Single-residue edits of a minibinder against a thioesterase family protein

The target is a thioesterase family protein from Gammaproteobacteria.

Target sequence: MPNALTIPEQFRGPPSSGNGGYVAGAIAEQFPKRPDAGAHTGIQVTLRAPIPLDTPMQLDCSDESHLRLTLGDTLIAEAEPADLDLDVPRAPSFAAALAARPASPALQPGLNTLVPGGLGFHPVCVCCGADVPEGLGLRVFAAPVPGFDGVAAAWQADPRFADADGNLPERLVWTALDCPGQFAYYAAGIRTGLLGRMTARVLRPVPADAEYVVIGWRIGIERKKHFAGTALVDADGTVCALAHQTWIGRMD

Starting binder sequence: MNEVLQAYLKAMGLMGGLPFKELSDEDKEEFKKYAKIVLSSDDEKVKKMFFEHVKMFGDDPEEIIKLL

Predicted complex (target, then binder):
Amino acid sequence: MPNALTIPEQFRGPPSSGNGGYVAGAIAEQFPKRPDAGAHTGIQVTLRAPIPLDTPMQLDCSDESHLRLTLGDTLIAEAEPADLDLDVPRAPSFAAALAARPASPALQPGLNTLVPGGLGFHPVCVCCGADVPEGLGLRVFAAPVPGFDGVAAAWQADPRFADADGNLPERLVWTALDCPGQFAYYAAGIRTGLLGRMTARVLRPVPADAEYVVIGWRIGIERKKHFAGTALVDADGTVCALAHQTWIGRMD
Amino acid sequence: MNEVLQAYLKAMGLMGGLPFKELSDEDKEEFKKYAKIVLSSDDEKVKKMFFEHVKMFGDDPEEIIKLL
Repeated sequence: MPNALTIPEQFRGPPSSGNGGYVAGAIAEQFPKRPDAGAHTGIQVTLRAPIPLDTPMQLDCSDESHLRLTLGDTLIAEAEPADLDLDVPRAPSFAAALAARPASPALQPGLNTLVPGGLGFHPVCVCCGADVPEGLGLRVFAAPVPGFDGVAAAWQADPRFADADGNLPERLVWTALDCPGQFAYYAAGIRTGLLGRMTARVLRPVPADAEYVVIGWRIGIERKKHFAGTALVDADGTVCALAHQTWIGRMD
Repeated sequence: MNEVLQAYLKAMGLMGGLPFKELSDEDKEEFKKYAKIVLSSDDEKVKKMFFEHVKMFGDDPEEIIKLL
């Protein structure tokens, strides 16, 4: 019997659709654990349509190497194992990222509008939305940091997101890794559009209320595809999770 | 299953977060097919979603309607 998946409005990115990282993480959680998986094996999720909110969708898990999320005959997203061998840049310190936070585009009046004018992020987004209260949004406010070729967010997850073990659920780790990639392009004066693909690895548990730095950096551009990396890094400089992303961007 | 919602999702999937003018001619024609289903419907919620989505990525809904 196929699994049902419903994305609550709380986990939106744009006003009327789900956050890409959240739905990607929700699908990725359904893959079987593989103790003998390769050292660089992650899950690749491709987003094919806007993600309906508060609407039950069907997740077909009959092929354990290729999961498909559908609404009726419309393919919403699909996922498969994929190699992810990505060099993660050294993150700025938590203190440096915290000092940079006021300059985050997420916190600038007029830049976090519902009609983006080419910005591509939203004030109601579960990841980066400044209008979402603590305990309801992750509030990942990535900003340029002096000396770092990318963006960083000093971040502590609200303990209300923690599971019974005190850790951030994997789908919320994926959620935190979403928007910083787009912010990395914005900081370079390059506009993007929607997240088309996210390939991620969650390497270790992420205790809530610990101090992290979420980083985003540009990898390269191929026509309209804008490739980004994101990572969640702890206070010791250990990478807890990393992602490669494809943002479908504008050439303006 | 809601046919109008299905048409909305298929139309927006073709756009992929890009303005309408940047689509291939084939994709433009397929987009128009689905957009007409949405816009000719009585489903005001889905029509609102359609207009919000087009605006989000820089299109003017009235200009899109003229192209249909």

All structures and effects on binding are computed rather than measured, and each verdict reflects how a structure prediction model judges the interface.

(1) The edit p.Met49Ser falls in the binder's third helix, where Met49 only grazes Ser16 in a target loop. The variant ranks far lower than the parent sequence (the best design so far, here the starting binder) and is discarded. Ser49 forms a hydrogen bond with target Ser16. Elsewhere, binder Leu9 gains contact with target Ile76, and binder Phe57 loses contact with target Gly193. These changes do not readily explain so large a drop. The long nonpolar methionine may support the binder's own fold in a way that a short, polar serine cannot.

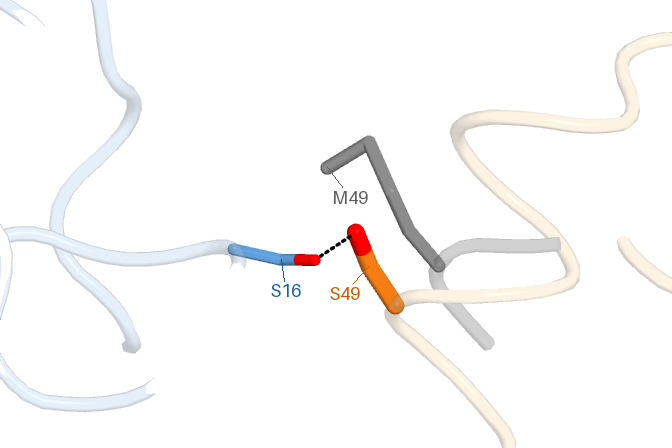
The edit p.Met49Ser beside target Ser16, with the old side chain in gray, the new one in orange and the target's residues in blue. Only one of the repeated predictions is pictured each time, with dashes for its possible hydrogen bonds; some don't hold up in repeat predictions, and the text doesn't count them.

(2) Leu9, in the binder's first helix, rests against Pro50, Pro52 and Leu71 of the target, and p.Leu9Ile replaces it with its isomer. The variant is predicted to bind worse, so leucine stays. Of the three partners, Ile9 keeps only Pro52. Binder Lys10 still touches target Thr74 but no longer hydrogen-bonds to it, and binder His53 parts from target Pro50. Isoleucine is as hydrophobic as leucine but branches closer to the backbone, which probably keeps it from spanning this nonpolar patch.

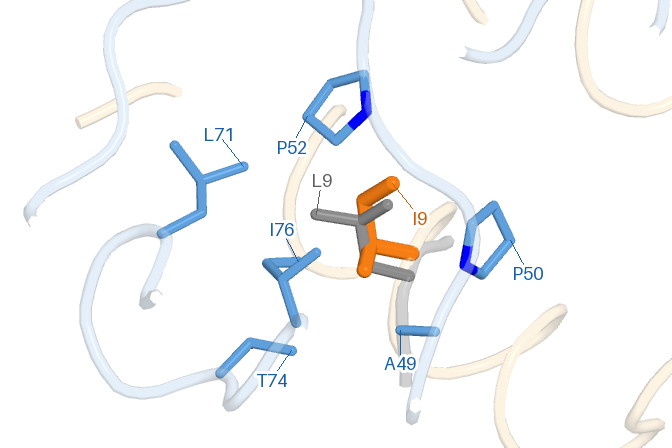
The edit p.Leu9Ile with target Ala49, Pro50, Pro52, Leu71, Thr74 and Ile76.

(3) With p.Gly13Ala, a methyl group is added to the binder's first helix, at a glycine that lightly brushes the target loop residues Arg48, Ala49 and Pro50. The predicted effect is positive, and the variant becomes the parent sequence. Ala13 makes only faint contact with target Arg48 and Ala49. Binder Leu9 gains target Ile76 and binder Phe57 loses target Gly193, but the same shifts occur in variant 1, so they are unlikely to account for the gain. Alanine favors a helix more than glycine does, and it may steady this segment while remaining small enough to fit beside the loop.

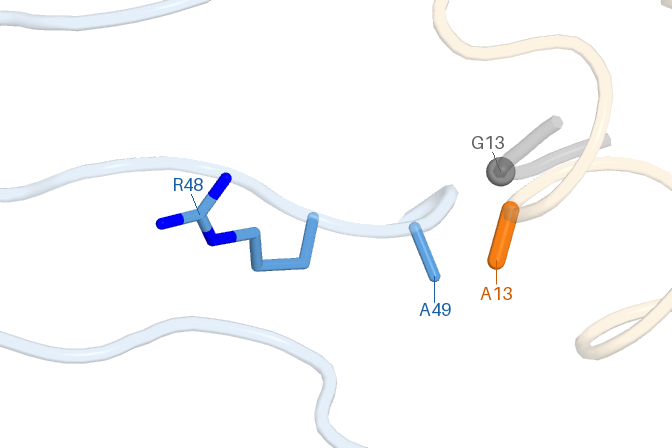
The edit p.Gly13Ala with target Arg48 and Ala49.

(4) The edit p.Lys55Ala removes a long, positively charged side chain from the binder's third helix, where it has marginal contact with target Pro116. The variant ranks about level with the parent sequence and is not adopted. Ala55 touches Pro116 just as faintly. The lysine appears to contribute little at this edge of the interface, and both residues suit a helix.

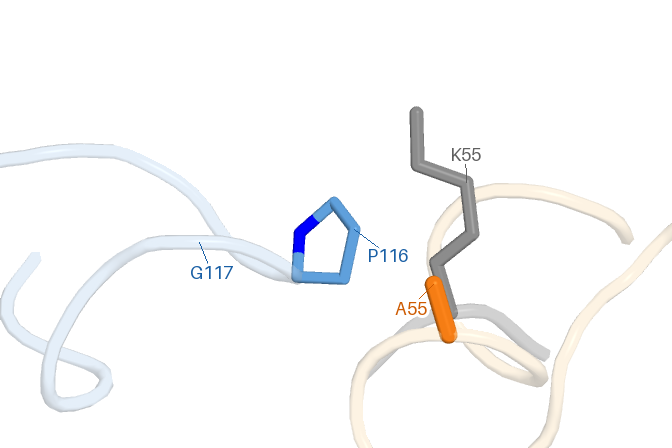
The edit p.Lys55Ala with target Pro116 and Gly117.

(5) Binder Phe57, also in the third helix, lies against Leu194 in a target strand, and p.Phe57Met exchanges its ring for a flexible nonpolar chain. This variant is superior by the score and becomes the parent sequence, which now carries Ala13 and Met57. In this model Met57 has no consistent contact with the target, so added contact does not explain the improvement. One possibility is that the rigid aromatic ring fits awkwardly here and that a nonaromatic side chain is easier to accommodate.

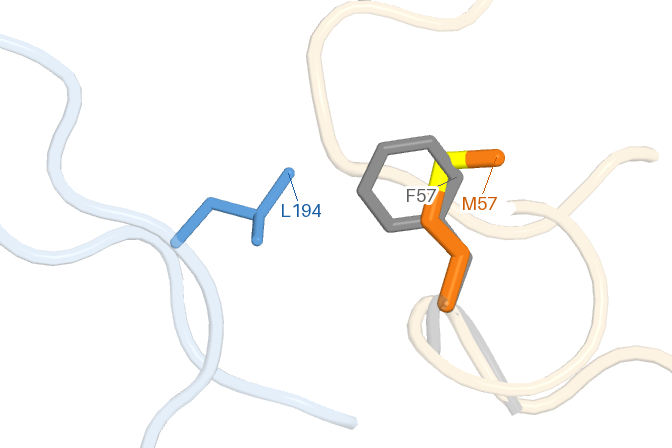
The edit p.Phe57Met with target Leu194.

(6) In the binder's first helix, Met12 sits against target Pro50, and p.Met12Tyr puts an aromatic ring in its place. The variant ranks lower and is set aside. Tyr12 also meets Pro50, but binder Leu18 loses its contact with target Ile248. Aromatic rings often stack well on proline, yet here the extra bulk may shift the helix and the loop that follows it out of their preferred position.

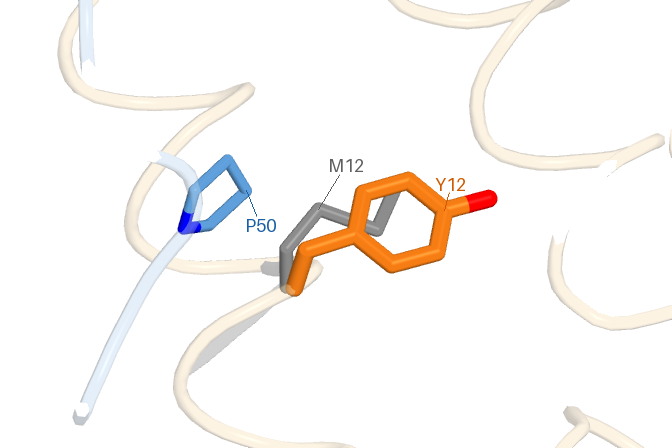
The edit p.Met12Tyr with target Pro50.

(7) The edit p.Lys55Ala is now applied to the parent sequence that carries Met57, in which binder Lys55 makes no lasting contact with the target. The predicted effect is neutral, and lysine is retained. Ala55 likewise stays clear of the target. Together with variant 4, this suggests that neither the charge nor the length of this side chain matters much to the modelled interface.

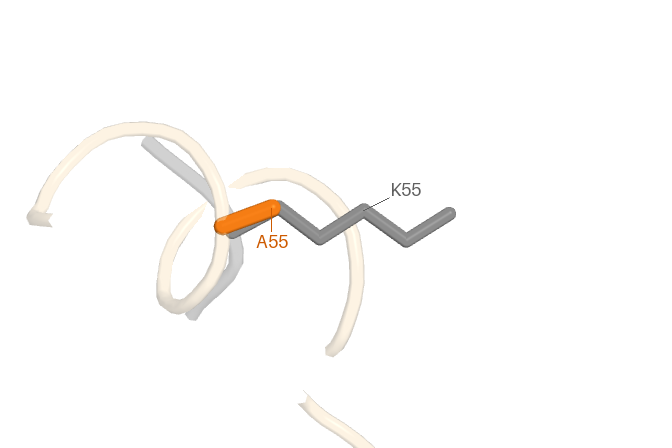
The edit p.Lys55Ala, with no target residue near enough to be drawn.

(8) Tyr8, in the binder's first helix, leans on target Pro50 in the parent sequence, and p.Tyr8Trp enlarges its ring system. The variant is inferior by the score, so tyrosine remains. Trp8 keeps the contact with Pro50, and the backbone of binder Met57 gains a hydrogen bond to target Arg250. However, binder Leu9 no longer reaches Pro50. The larger indole may crowd its neighbor off the proline, a loss that the new hydrogen bond apparently does not offset.

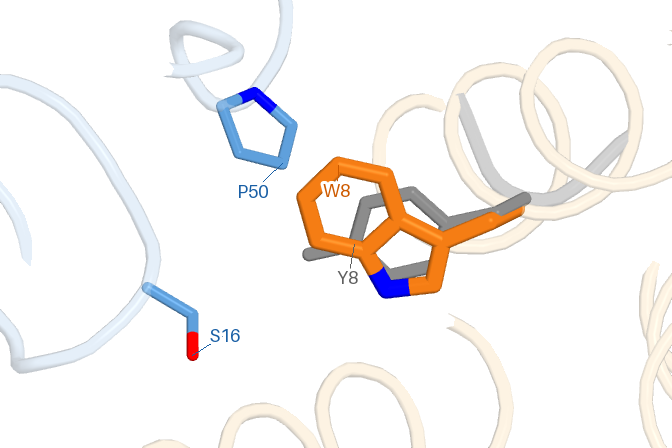
The edit p.Tyr8Trp with target Ser16 and Pro50.

(9) The edit p.Glu22Asp shortens an acidic residue in a binder loop, where Glu22 lies along target Lys224 and forms a salt bridge with it. The ranking is essentially unchanged, and the parent sequence keeps glutamate. Asp22 preserves the salt bridge without the accompanying packing, and binder Leu18 loses contact with target Ile248. A flexible lysine can probably adjust to either acid, so side-chain length seems to matter little while the charge pair survives.

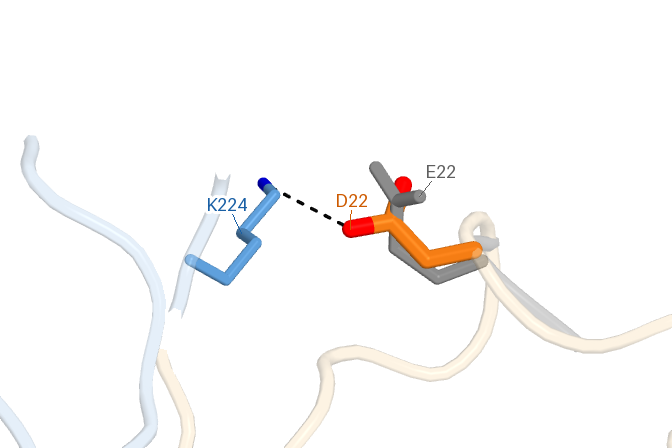
The edit p.Glu22Asp with target Lys224.

(10) With p.Met12Trp, the largest side chain replaces the first-helix methionine that contacts target Pro50. Binding is predicted to be worse, and the edit is dropped. Trp12 still touches Pro50, but the hydrogen bond from binder Lys10 to target Thr74 disappears, as does the contact between binder Leu18 and target Ile248. As with tyrosine, a bulky ring at this position seems to disturb interactions elsewhere without gaining a new partner.

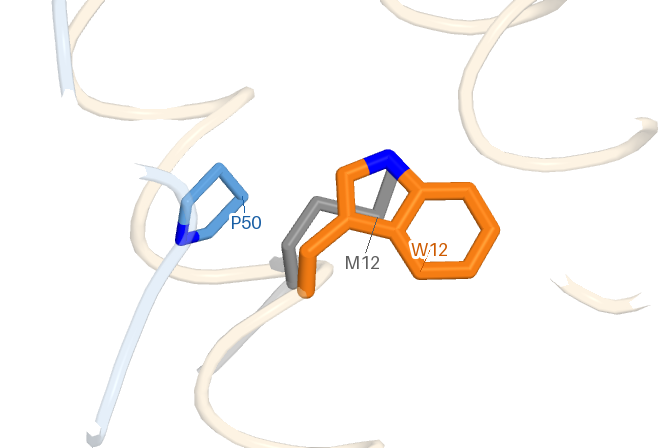
The edit p.Met12Trp with target Pro50.

(11) Gly17, in the loop after the binder's first helix, skims target Leu194 and Ile248, and p.Gly17Phe gives it a large hydrophobic side chain. The predicted effect is negative, and glycine is kept. Phe17 settles against target Leu47, Leu194, Gly196 and Ile248. Meanwhile, binder Leu18 loses Ile248 and binder Lys10 loses its hydrogen bond to target Thr74. The new nonpolar contacts thus come at the expense of existing ones. The loop may need the small size or backbone freedom of glycine to place Leu18.

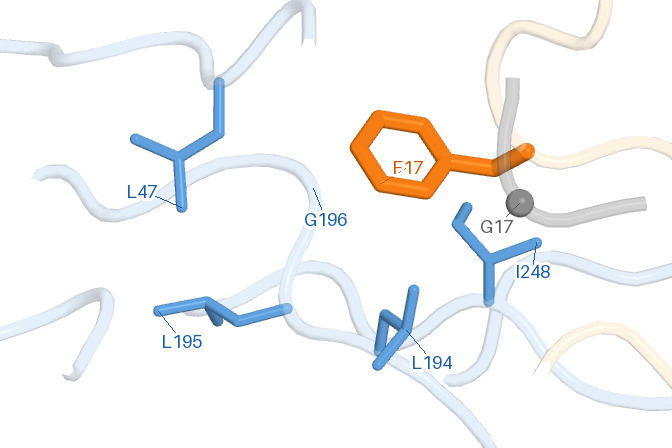
The edit p.Gly17Phe with target Leu47, Leu194, Leu195, Gly196 and Ile248.

(12) The edit p.Leu9Lys introduces a positive charge into the binder's first helix, where Leu9 of the current parent sequence nestles among target Pro50, Pro52, Leu71 and Ile76. The variant ranks far lower and is rejected. The model cannot place this binder reliably on the target, so no new contacts can be assigned. Burying a charge among prolines and aliphatic side chains is probably costly. Taken with the isoleucine result, this suggests that the site selects for both nonpolar character and the shape of leucine.

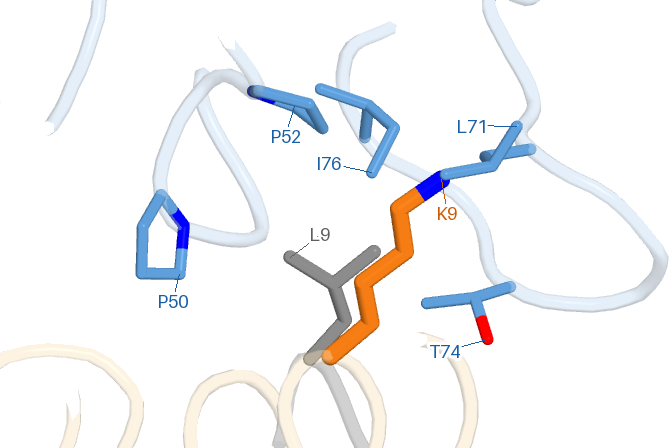
The edit p.Leu9Lys, with the variant laid onto the parent sequence's pose, shown with target Pro50, Pro52, Leu71, Thr74 and Ile76.

(13) In p.Met12Gly, the first-helix side chain that rests on target Pro50 is removed altogether. The variant is predicted to bind better and becomes the parent sequence, with Gly12 joining Ala13 and Met57. Gly12 only brushes Pro50, while the neighboring binder Ala13 now sits firmly against target Ala49. Removing bulk probably lets the helix settle closer to this target loop, outweighing the usual cost of glycine in a helix. This reading fits all the residues tried at position 12, since glycine ranks above methionine and both aromatics rank below it.

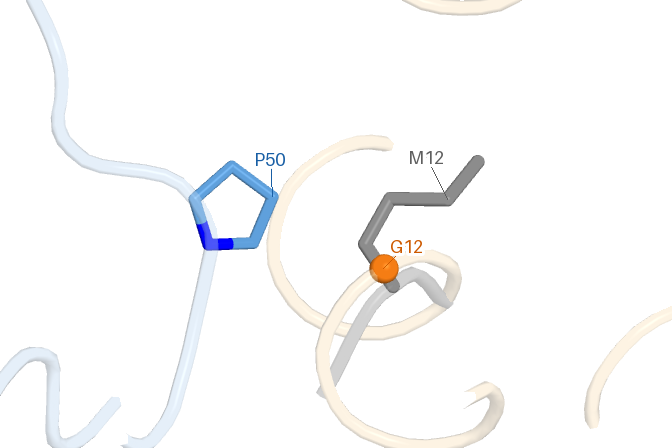
The edit p.Met12Gly with target Pro50.

(14) The edit p.Gly17Asn places a small polar side chain in the binder loop, where Gly17 makes slight contact with target Leu194 and Ile248. The predicted effect is strongly negative, and the parent sequence stands. Asn17 only grazes target Lys224 and Ile248. Binder Met56 gains contact with target Leu194, but binder Leu18 again loses Ile248. That loss alone cannot explain the drop, because it also occurs in the neutral variant 9. Since both a nonpolar and a polar replacement rank lower, the loop probably depends on glycine itself, and an amide near nonpolar target residues may add a further penalty.

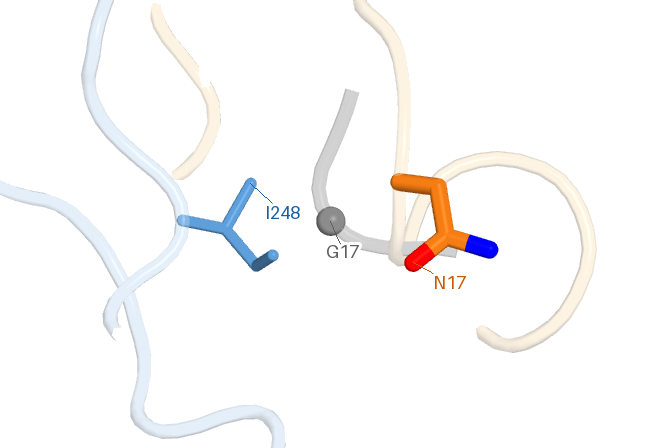
The edit p.Gly17Asn, with the old binder laid onto the new pose, shown with target Ile248.

(15) Leu5, early in the binder's first helix, now has only glancing contact with target Thr55 and Leu71, and p.Leu5Thr makes it smaller and more polar. The variant scores about the same as the parent sequence and is not carried forward. Thr5 has no persistent target contact, while binder Met1 gains one with target Gly72. Position 5 appears to be peripheral in this design, so little is lost with the leucine.

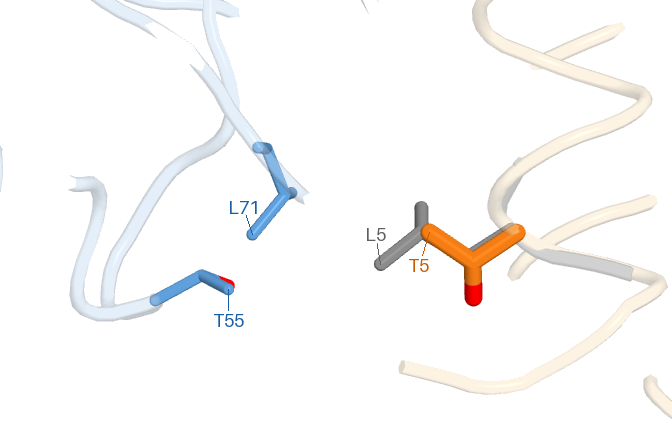
The edit p.Leu5Thr with target Thr55 and Leu71.

(16) In the current parent sequence, Met57 of the binder's third helix does lie against target Leu194, and p.Met57Leu swaps it for a branched side chain of similar size. No clear change in binding is predicted, and methionine stays. Leu57 makes the same contact with Leu194. Either medium-sized nonpolar residue seems adequate, consistent with the idea that the original phenylalanine is too bulky or rigid here.

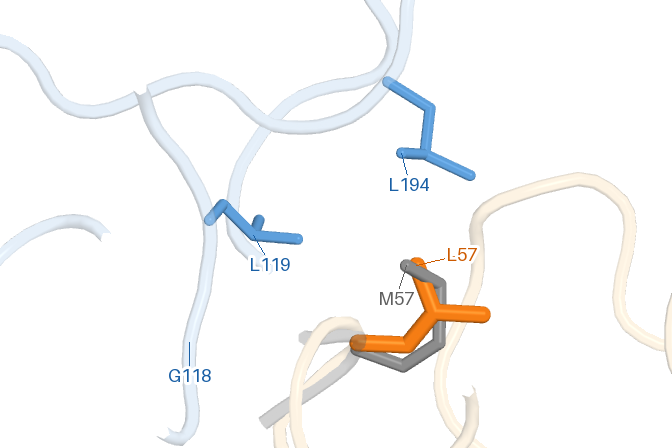
The edit p.Met57Leu with target Gly118, Leu119 and Leu194.

The best design overall is variant 13, which carries p.Met12Gly, p.Gly13Ala and p.Phe57Met. It ranks far higher than the starting binder, and its interface is predicted with confidence.

Final binder sequence: MNEVLQAYLKAGALMGGLPFKELSDEDKEEFKKYAKIVLSSDDEKVKKMFFEHVKMMGDDPEEIIKLL

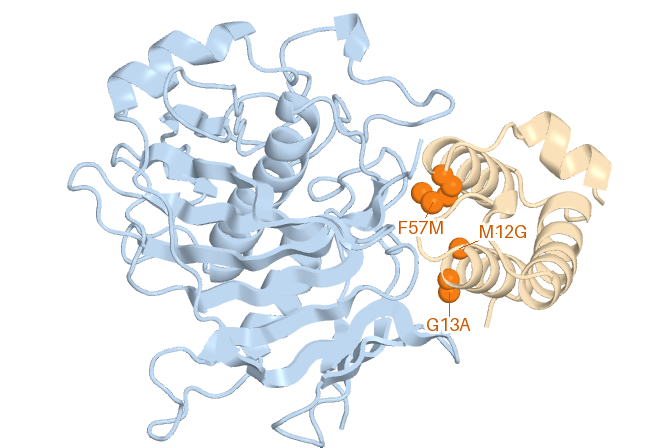
The whole final complex, with the target in pale blue, the binder in pale orange and the side chains that differ from the start as orange spheres.

The predictions favor a binder whose first helix fits closely over the target's nonpolar patch of Pro50, Pro52, Leu71 and Ile76. Binder position 9 appears central and is best served by leucine, with Tyr8 beside it on target Pro50. Small residues are favored next to target Ala49 and Pro50, namely glycine at binder position 12 and alanine at 13. In the following loop, the predictions favor Gly17, next to a Leu18 that reaches target Lys224 and Ile248, and accept either acid at position 22 opposite Lys224. In the third helix, they favor keeping Met49 near target Ser16 and placing methionine or leucine at position 57 against target Leu194.

Other modelled contacts are never edited, so their importance is untested. Binder Gln6 hydrogen-bonds to target Thr74 and the backbone of Leu71, and binder Lys10 pairs with target Asp73 and Thr74. Binder Glu52 hydrogen-bonds to target Ser16, and binder Met56 lies against target Pro14, Leu114 and His122. Binder positions 5 and 55 tolerate the smaller residues tried.

The predictions disfavor lysine or isoleucine at binder position 9, tryptophan at 8, aromatic rings at 12 and 57, serine at 49, and both replacements tried for Gly17. Overall, they favor a close fit around the existing contacts over larger side chains or an isolated new hydrogen bond.